Client: The target is a short-chain dehydrogenase from Burkholderia sp. WAC0059. Its site combines a strand's hydrogen-bonding groups, hydrophobic side chains and charges of both signs. How can a 64-residue minibinder satisfy all three?

Target sequence: MTPMRLLESRSFQVAFGSIRLARNLPGQLKTPGTLAFMSPHRGSVAANAEGGLEELYRASKAALNILARGIYADIREQGHTVLTIHPGWAATSMGTLNGTVEAGIDVDTSVRGVADVVERHRRCGDHLYVDDEDRQWPW

Starting binder: MSDDDADEIIIFFGGAVPLLLRRGSPDRRRRRLRDFLRAALEAAESGDPEAARRAAREINERYR

Folding the sequences together gives this model.
């Protein structure tokens, strides 16, 4: 794969699009706000000890994570919060599961967990990497 | 209440249009976020990138 084709992959295009939007929005906030990125745990460099499939997907989420940390570094003096959230269900079952292969995953439970985590941490002033059960993940 | 009590939460989800959560009770914000996450997941399952954008706009208008 050429360098240009890697940057054109869907996974990287999604990550760069999110970052581009996030770069333009914090200047519009008049009070401390919260930016939240959905970033599955496969983007954690420390947690990816086994390798395997979906290299471009994993690399794109690691890129999202480091770019989000750069955004936080630029806006933290204004009191903003950045959350990087592993939703629990989508990262392990992307496209191949559709809720029928991975038994026991409850989308409503995961969605509620993410919503609770956002409300719990929305004004913490830090950049956290957490999942839908409020467990902290390494970068 | 002062403007400092207004909360702005901007959620980025797979490159979709961001969901803006502003004023309101915590319960209202949780409902908006849950509706958005469910709709965004369903749109991603469809494989249609425009579905996610449409869902985000509809939710932002419904819960503005």
């Amino acid at each position: 794969m050429t360098p240009m084709r890697l940057l054109e992959s869907r996974s990287f295009q999604v990550a760069f699009g999110s970052i581009r939007l996030a770069r333009n929005l914090p200047g519009q906030l008049k009070t401390p706000g919260t930016l939240a990125f959905m970033s599955p745990h496969r983007g954690s460099v420390a947690a990816n000890a086994e390798g395997g499939l979906e290299e471009l997907y994993r690399a794109s989420k690691a890129a999202l994570n480091i770019l989000a940390r750069g955004i936080y570094a630029d806006i933290r003096e204004q009191g903003h919060t950045v959350l990087t959230i592993h939703p629990g269900w989508a990262a392990t079952s992307m496209g191949t599961l559709n809720g029928t292969v991975e038994a026991g995953i409850d989308v409503d439970t995961s969605v509620r967990g993410v919503a609770d985590v956002v409300e719990r941490h929305r004004r913490c002033g830090d950049h956290l990497y957490v999942d839908d059960e409020d467990r902290q993940w390494p970068w | 209440m002062s403007d400092d009590d207004a909360d702005e939460i901007i959620i980025f989800f797979g490159g979709a249009v961001p969901l803006l959560l502003r004023r309101g009770s915590p319960d209202r914000r949780r409902r908006r976020l849950r509706d958005f996450l469910r709709a965004a997941l369903e749109a991603a399952e469809s494989g249609d990138p425009e579905a996610a954008r449409r869902a985000a706009r509809e939710i932002n208008e419904r819960y503005r």

Consultant: The structures and binding effects discussed here are computed, and none is measured. Initially, the binder's first strand pairs with target T34 and A36, while its first helix lies along the target helix spanning V107 to R122. Each variant is compared with the parent sequence, the best design up to that point.

Client: What comes of F to Y at position 13, in the loop after the binder's first strand, with P to K at position 26, in its first helix?

Consultant: Predicted binding is essentially unchanged, so the parent sequence stays. Tyrosine keeps phenylalanine's contact with target M38 and adds a hydrogen bond to W89. Lysine rests against target E119, which proline only grazed, but binder R29 and R30 stop packing there, possibly offsetting the gains.

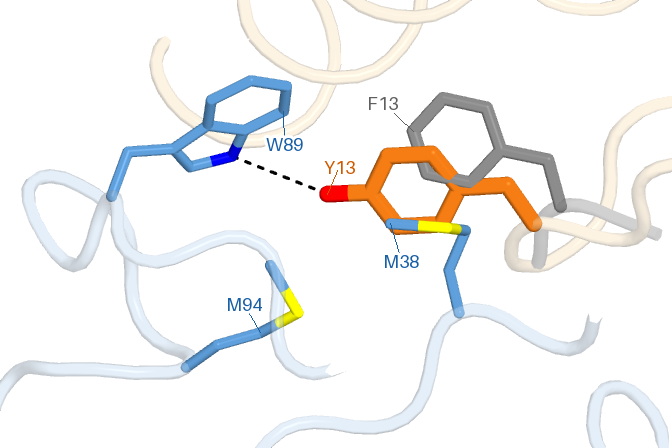
F to Y at position 13 near target M38, W89 and M94, with the old side chain gray, the new one orange and target residues blue. Only one of the repeated predictions is pictured each time, with dashes for its possible hydrogen bonds; the text counts only contacts that most of the models share.

Client: And F to P at loop position 12, with L to R at helix position 41?

Consultant: Predicted binding is stronger, and both mutations carry forward. Proline gives up phenylalanine's hydrophobic contacts and its backbone hydrogen bonds to target A36 and M38. The binder shifts, its strand apparently sliding by one residue, and its A6 pairs with target Q28 and K30. Arginine retains leucine's packing against target W89 and V107 while hydrogen bonding to the I105 backbone. Either mutation could be responsible.

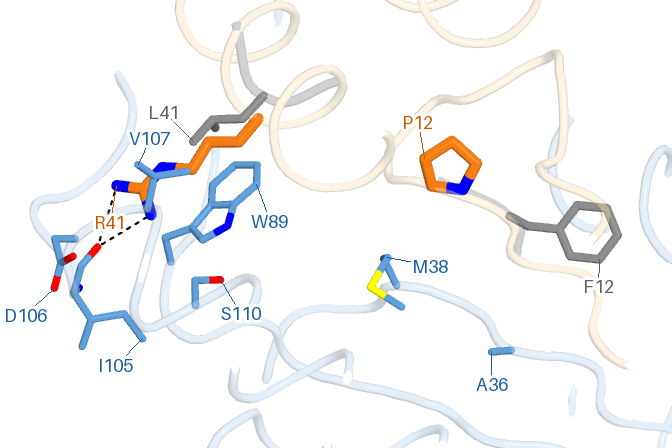
F to P at position 12 and L to R at position 41, with target A36, M38, W89, I105 and V107.

Client: How about F to H at position 13 and R to L at helix position 29?

Consultant: This variant has much weaker predicted binding. Phenylalanine in the parent sequence touches target M38, S39, P40, P87 and W89; the smaller, more polar histidine keeps only P40 and hydrogen bonds to Y57. Leucine removes a positive charge near target R122 and meets A115 and V118, but binder L33 loses those same contacts.

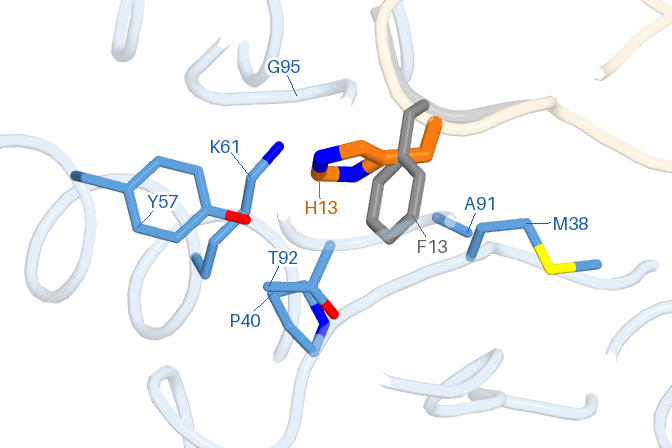
F to H at position 13, with target M38, P40 and Y57.

Client: What about E to R at strand position 8, with R to K at position 29?

Consultant: Again, predicted binding is much weaker. Reversing the charge at position 8 removes a salt bridge to target R122. Lysine finds one with target E119, but the binder moves and its A6 loses backbone pairing, which plausibly adds to the cost.

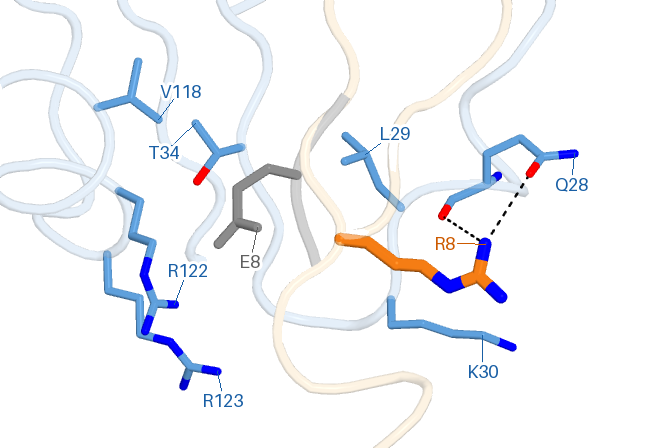
E to R at position 8, with target K30, T34, R122 and R123.

Client: Suppose F to Y at position 13 comes with R to E at loop position 23?

Consultant: The pair gives stronger predicted binding and joins the parent sequence. Tyrosine keeps the ring's contacts, extends them to target A90 and A91, and hydrogen bonds to the W89 backbone. Glutamate turns a likely repulsion from target K30 into a salt bridge. The earlier tyrosine variant was neutral, so the different pose or the glutamate may make the difference.

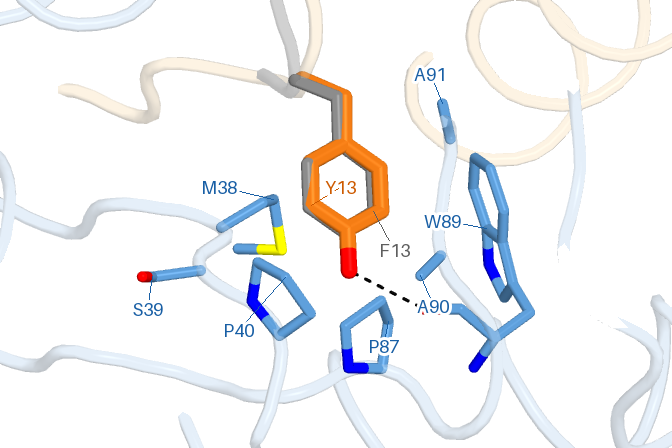
F to Y at position 13, with target M38, P40, P87, W89 and A90.

Client: What follows from I to N at strand position 11 and Y to F at position 13?

Consultant: Much weaker predicted binding. Isoleucine sits among target S18, A22, L35 and F37; polar asparagine loses that packing and the backbone bond to M38. Phenylalanine, lacking the hydroxyl, retains only target W89. Since it served in earlier parent sequences, I suspect asparagine does more of the damage.

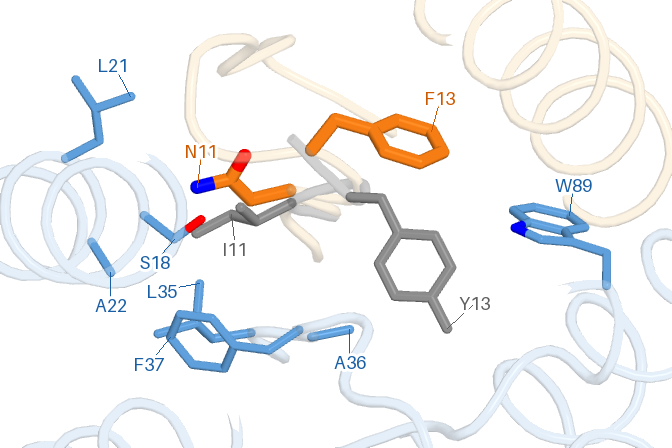
Y to F at position 13 and I to N at position 11, with target A22, L35, F37 and W89.

Client: And G to A at loop position 14, with R to L at helix position 38?

Consultant: Binding is predicted to be weaker. Position 14 only brushes target V14 either way. Leucine reaches target V111 but gives up arginine's V107 contact and D108 salt bridge. Binder Y13 also loses its hydrogen bond, so lost polar interactions may explain the decline.

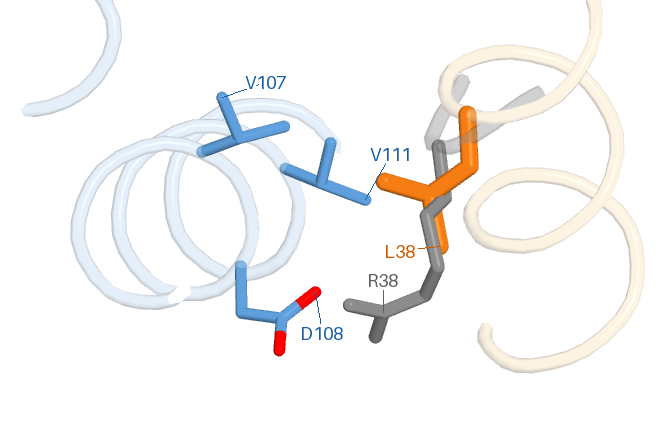
R to L at position 38, with target V107, D108 and V111.

Client: How do P to Y at position 12 and L to Y at helix position 33 fare?

Consultant: They make predicted binding much weaker. Binder Y12 recovers most of the original phenylalanine's contacts, but the pose changes and binder D5 and A6 lose contacts with target Q28. The bulkier ring at position 33 keeps target A115 and loses V118. A well-packed side chain may not repay the rearrangement around it.

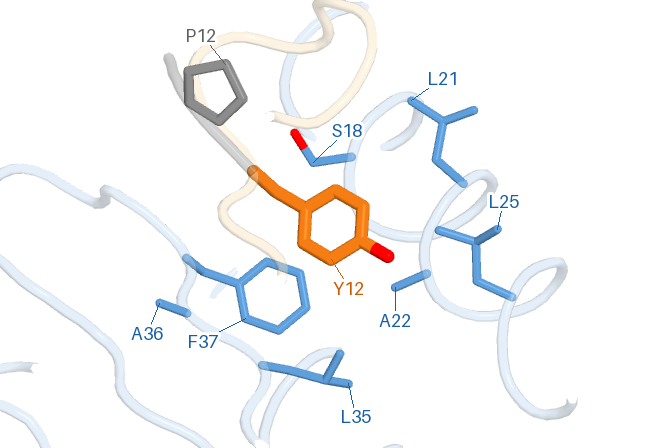
P to Y at position 12, with target L21, A22, L25 and F37.

Client: What of I to L at strand position 10 and R to E at position 41?

Consultant: Predicted binding is far weaker. Leucine trades target V118 for A36 and M38. Glutamate scarcely reaches target V107 and loses both W89 and the I105 backbone bond, consistent with a carboxylate being unable to donate a hydrogen bond. Binder Y13 also lets go of target W89.

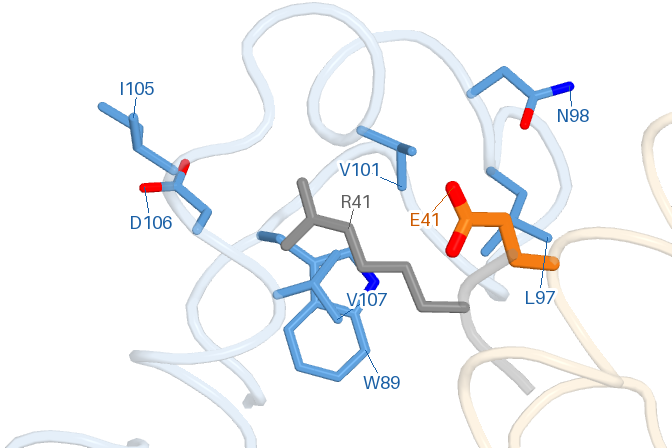
R to E at position 41, with target W89, I105, D106 and V107.

Client: Then I to V at strand position 9, with R to Q at helix position 30?

Consultant: Here predicted binding is weaker. Valine preserves the backbone pairing and the contacts with target L25, L29 and L35, though with less bulk. Glutamine hydrogen bonds to the target A115 backbone but forfeits arginine's D116 salt bridge and E119 contact, the more visible loss.

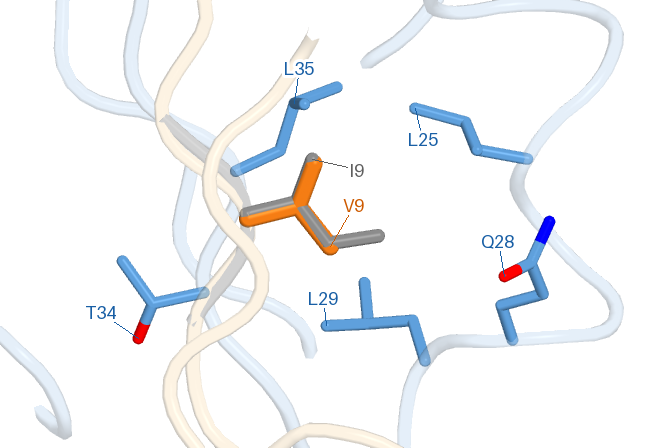
I to V at position 9, with target L25, L29 and L35.

Client: What happens with D to A at strand position 7 and V to E at loop position 17?

Consultant: Predicted binding becomes stronger, and this is the new parent sequence. Alanine keeps the backbone bond to target T34 but drops aspartate's salt bridges to K30 and R122. Binder E23 now pairs with target R122 and R123 as well as K30, suggesting the two acids had been competing. Position 17 loses only a marginal touch on target L21.

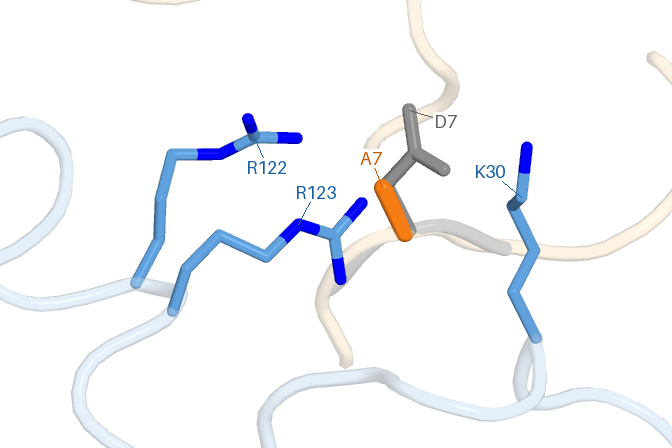
D to A at position 7, with target K30, R122 and R123.

Client: And R to I at position 32 with E to R at position 42, both in the first helix?

Consultant: Both are kept, because predicted binding is stronger. Neither position touches the target consistently before or after, so the contacts do not explain this result.

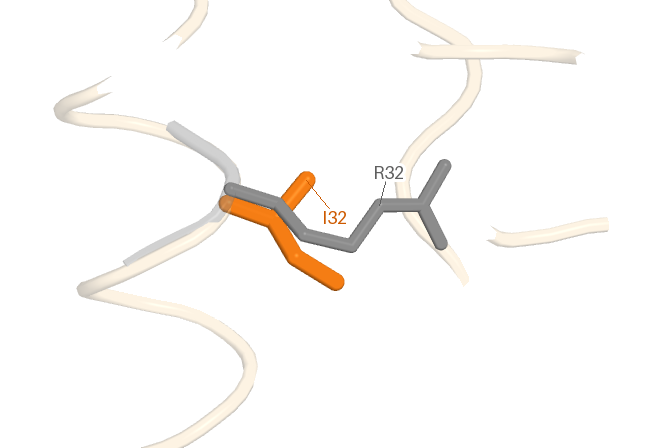
R to I at position 32, with no target residue close enough to draw.

Client: How about E to R at position 23 and L to E at helix position 37?

Consultant: That leaves predicted binding weaker. Arginine loses the salt bridges to target K30, R122 and R123. At position 37, glutamate hydrogen bonds to target S93 but leaves V114 and places a charge against V107 and V111, probably an unfavorable setting.

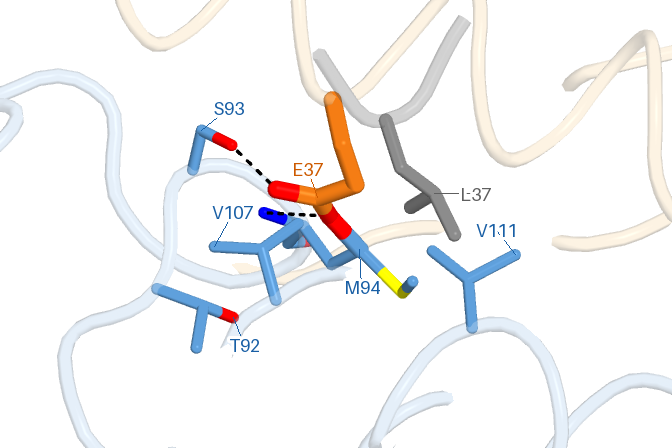
L to E at position 37, with the old binder laid onto the new pose beside target S93, V107 and V111.

Client: What if E to R at position 23 comes instead with P to S at position 49, in the second helix?

Consultant: Predicted binding is weaker here too. Serine loses only proline's glancing contact with target R10, while arginine again abandons the basic cluster. The shared mutation points to the value of an acid at position 23, although neither variant isolates it.

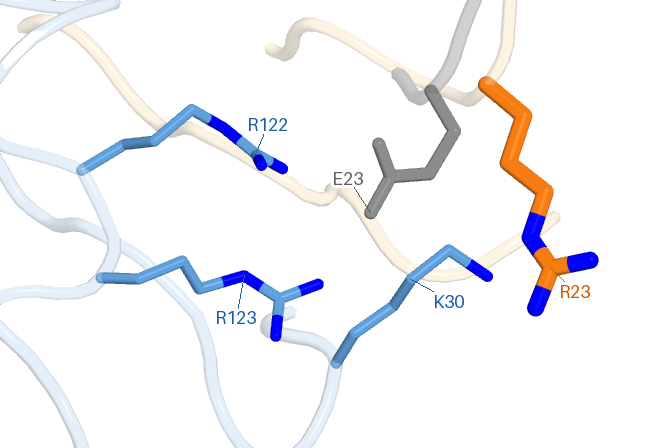
E to R at position 23, with target K30, R122 and R123.

Client: What about L to H at position 20, in the second strand, and S to A at helix position 46?

Consultant: The prediction is weaker binding. Histidine hydrogen bonds to target Q28, which leucine hardly reached, and position 46 stays off the interface. However, the pose shifts: binder A7 now pairs with target Q28 and K30, and binder D5 loses its packing there.

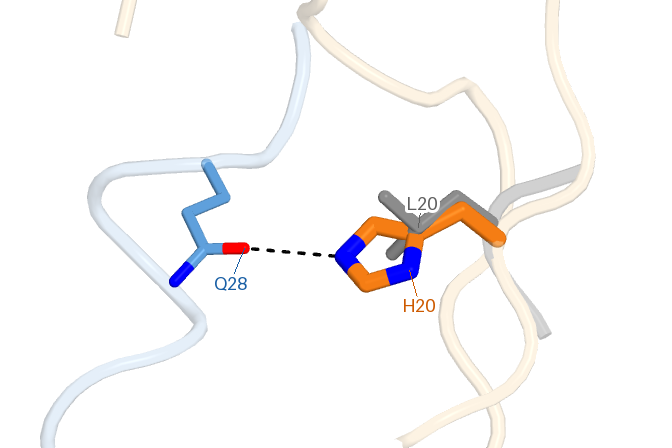
L to H at position 20, with target Q28.

Client: And A to V at helix position 40, with S to A at position 46?

Consultant: This also shows weaker predicted binding. Neither position contacts the target, yet the binder's N-terminal segment rearranges similarly. The shared alanine may act indirectly, but the contacts do not reveal how.

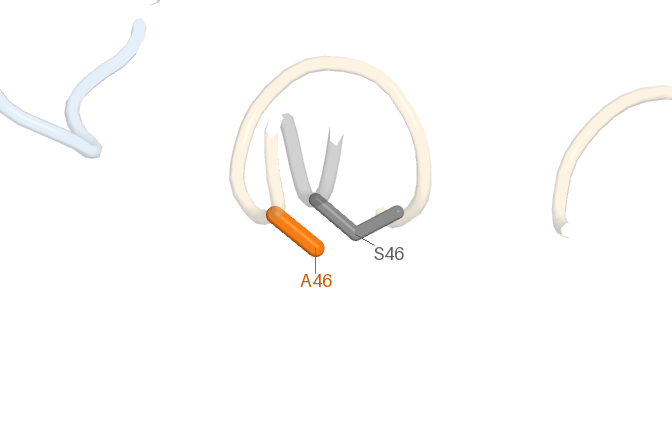
S to A at position 46, with no target residue near enough to show.

Client: How do I to V at position 10 and R to D at helix position 34 compare?

Consultant: Predicted binding comes out weaker. Isoleucine lay loosely beside target A36 and M38; valine takes the L25, L29 and L35 patch that binder I9 occupied, suggesting a slipped strand. The shorter aspartate keeps target V111 but loses R112, despite its complementary charge.

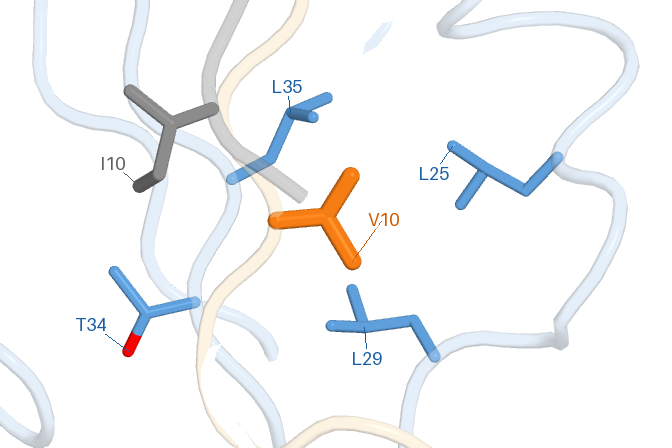
I to V at position 10, with the old binder laid onto the new pose beside target L25, L29, T34 and L35.

Client: What about R to E at position 30 with R to Y at position 41?

Consultant: Weaker binding is predicted. Glutamate replaces the salt bridge to target D116 with a likely repulsion. Tyrosine lies against target A91, V107 and V111 but loses W89 and the I105 backbone bond, and binder Y13 and A44 lose that tryptophan too.

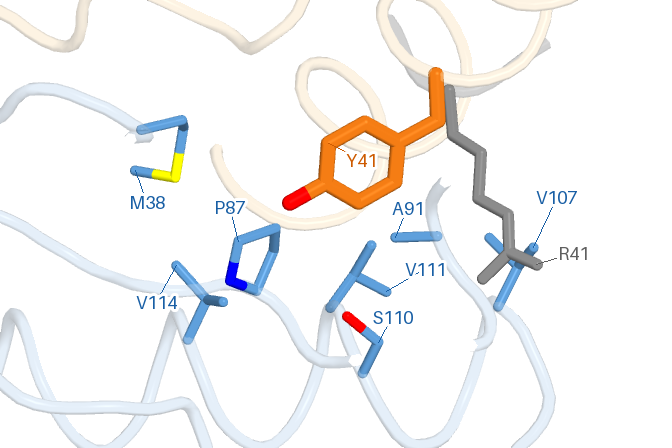
R to Y at position 41, with target A91, V107 and V111.

Client: Which design is best overall?

Consultant: The parent sequence carrying A7, P12, Y13, E17, E23, I32, R41 and R42. Its predicted binding is much stronger than the starting binder's, and its interface is modelled with confidence.

Final binder: MSDDDAAEIIIPYGGAEPLLLREGSPDRRRRILRDFLRAARRAAESGDPEAARRAAREINERYR

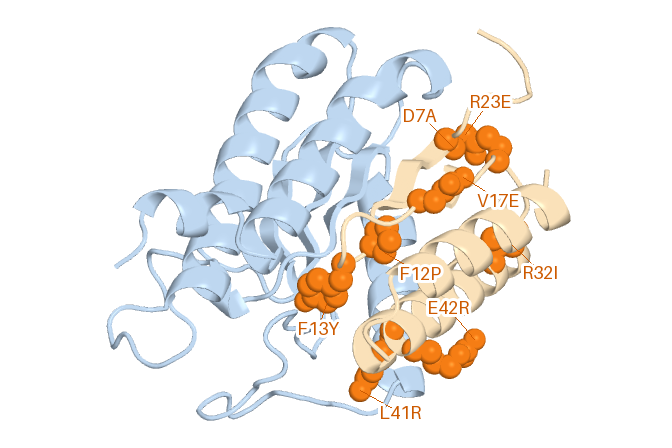
The final complex, with the target pale blue, the binder pale orange and side chains that differ from the start as orange spheres.

Client: So what does this target want from a binder?

Consultant: The mutations come in pairs, so individual roles are inferences. The predictions favor a strand paired with target T34, A36 and M38, with hydrophobic binder I9 against target L25 and L29, and binder I11 against target A22 and F37. Binder P12 accompanies this alignment despite making little contact itself.

Around target W89, they favor side chains that both pack and donate hydrogen bonds, binder Y13 and R41. Along the target helix, they favor aliphatic binder L33 and L37, flanked by binder R30 and R38 facing target D116 and D108. Acidic binder E8 suits target R122, and binder E23 suits the target's K30, R122 and R123 cluster, apparently without needing another acid at position 7.

The predictions argue against polar replacements at binder positions 11 and 37, histidine at 13, bulky rings at 12 and 33 together, and removing or reversing the charges at 8, 23, 30, 38 and 41. They also disfavor new contacts that come at the expense of this strand alignment or the hold on target W89.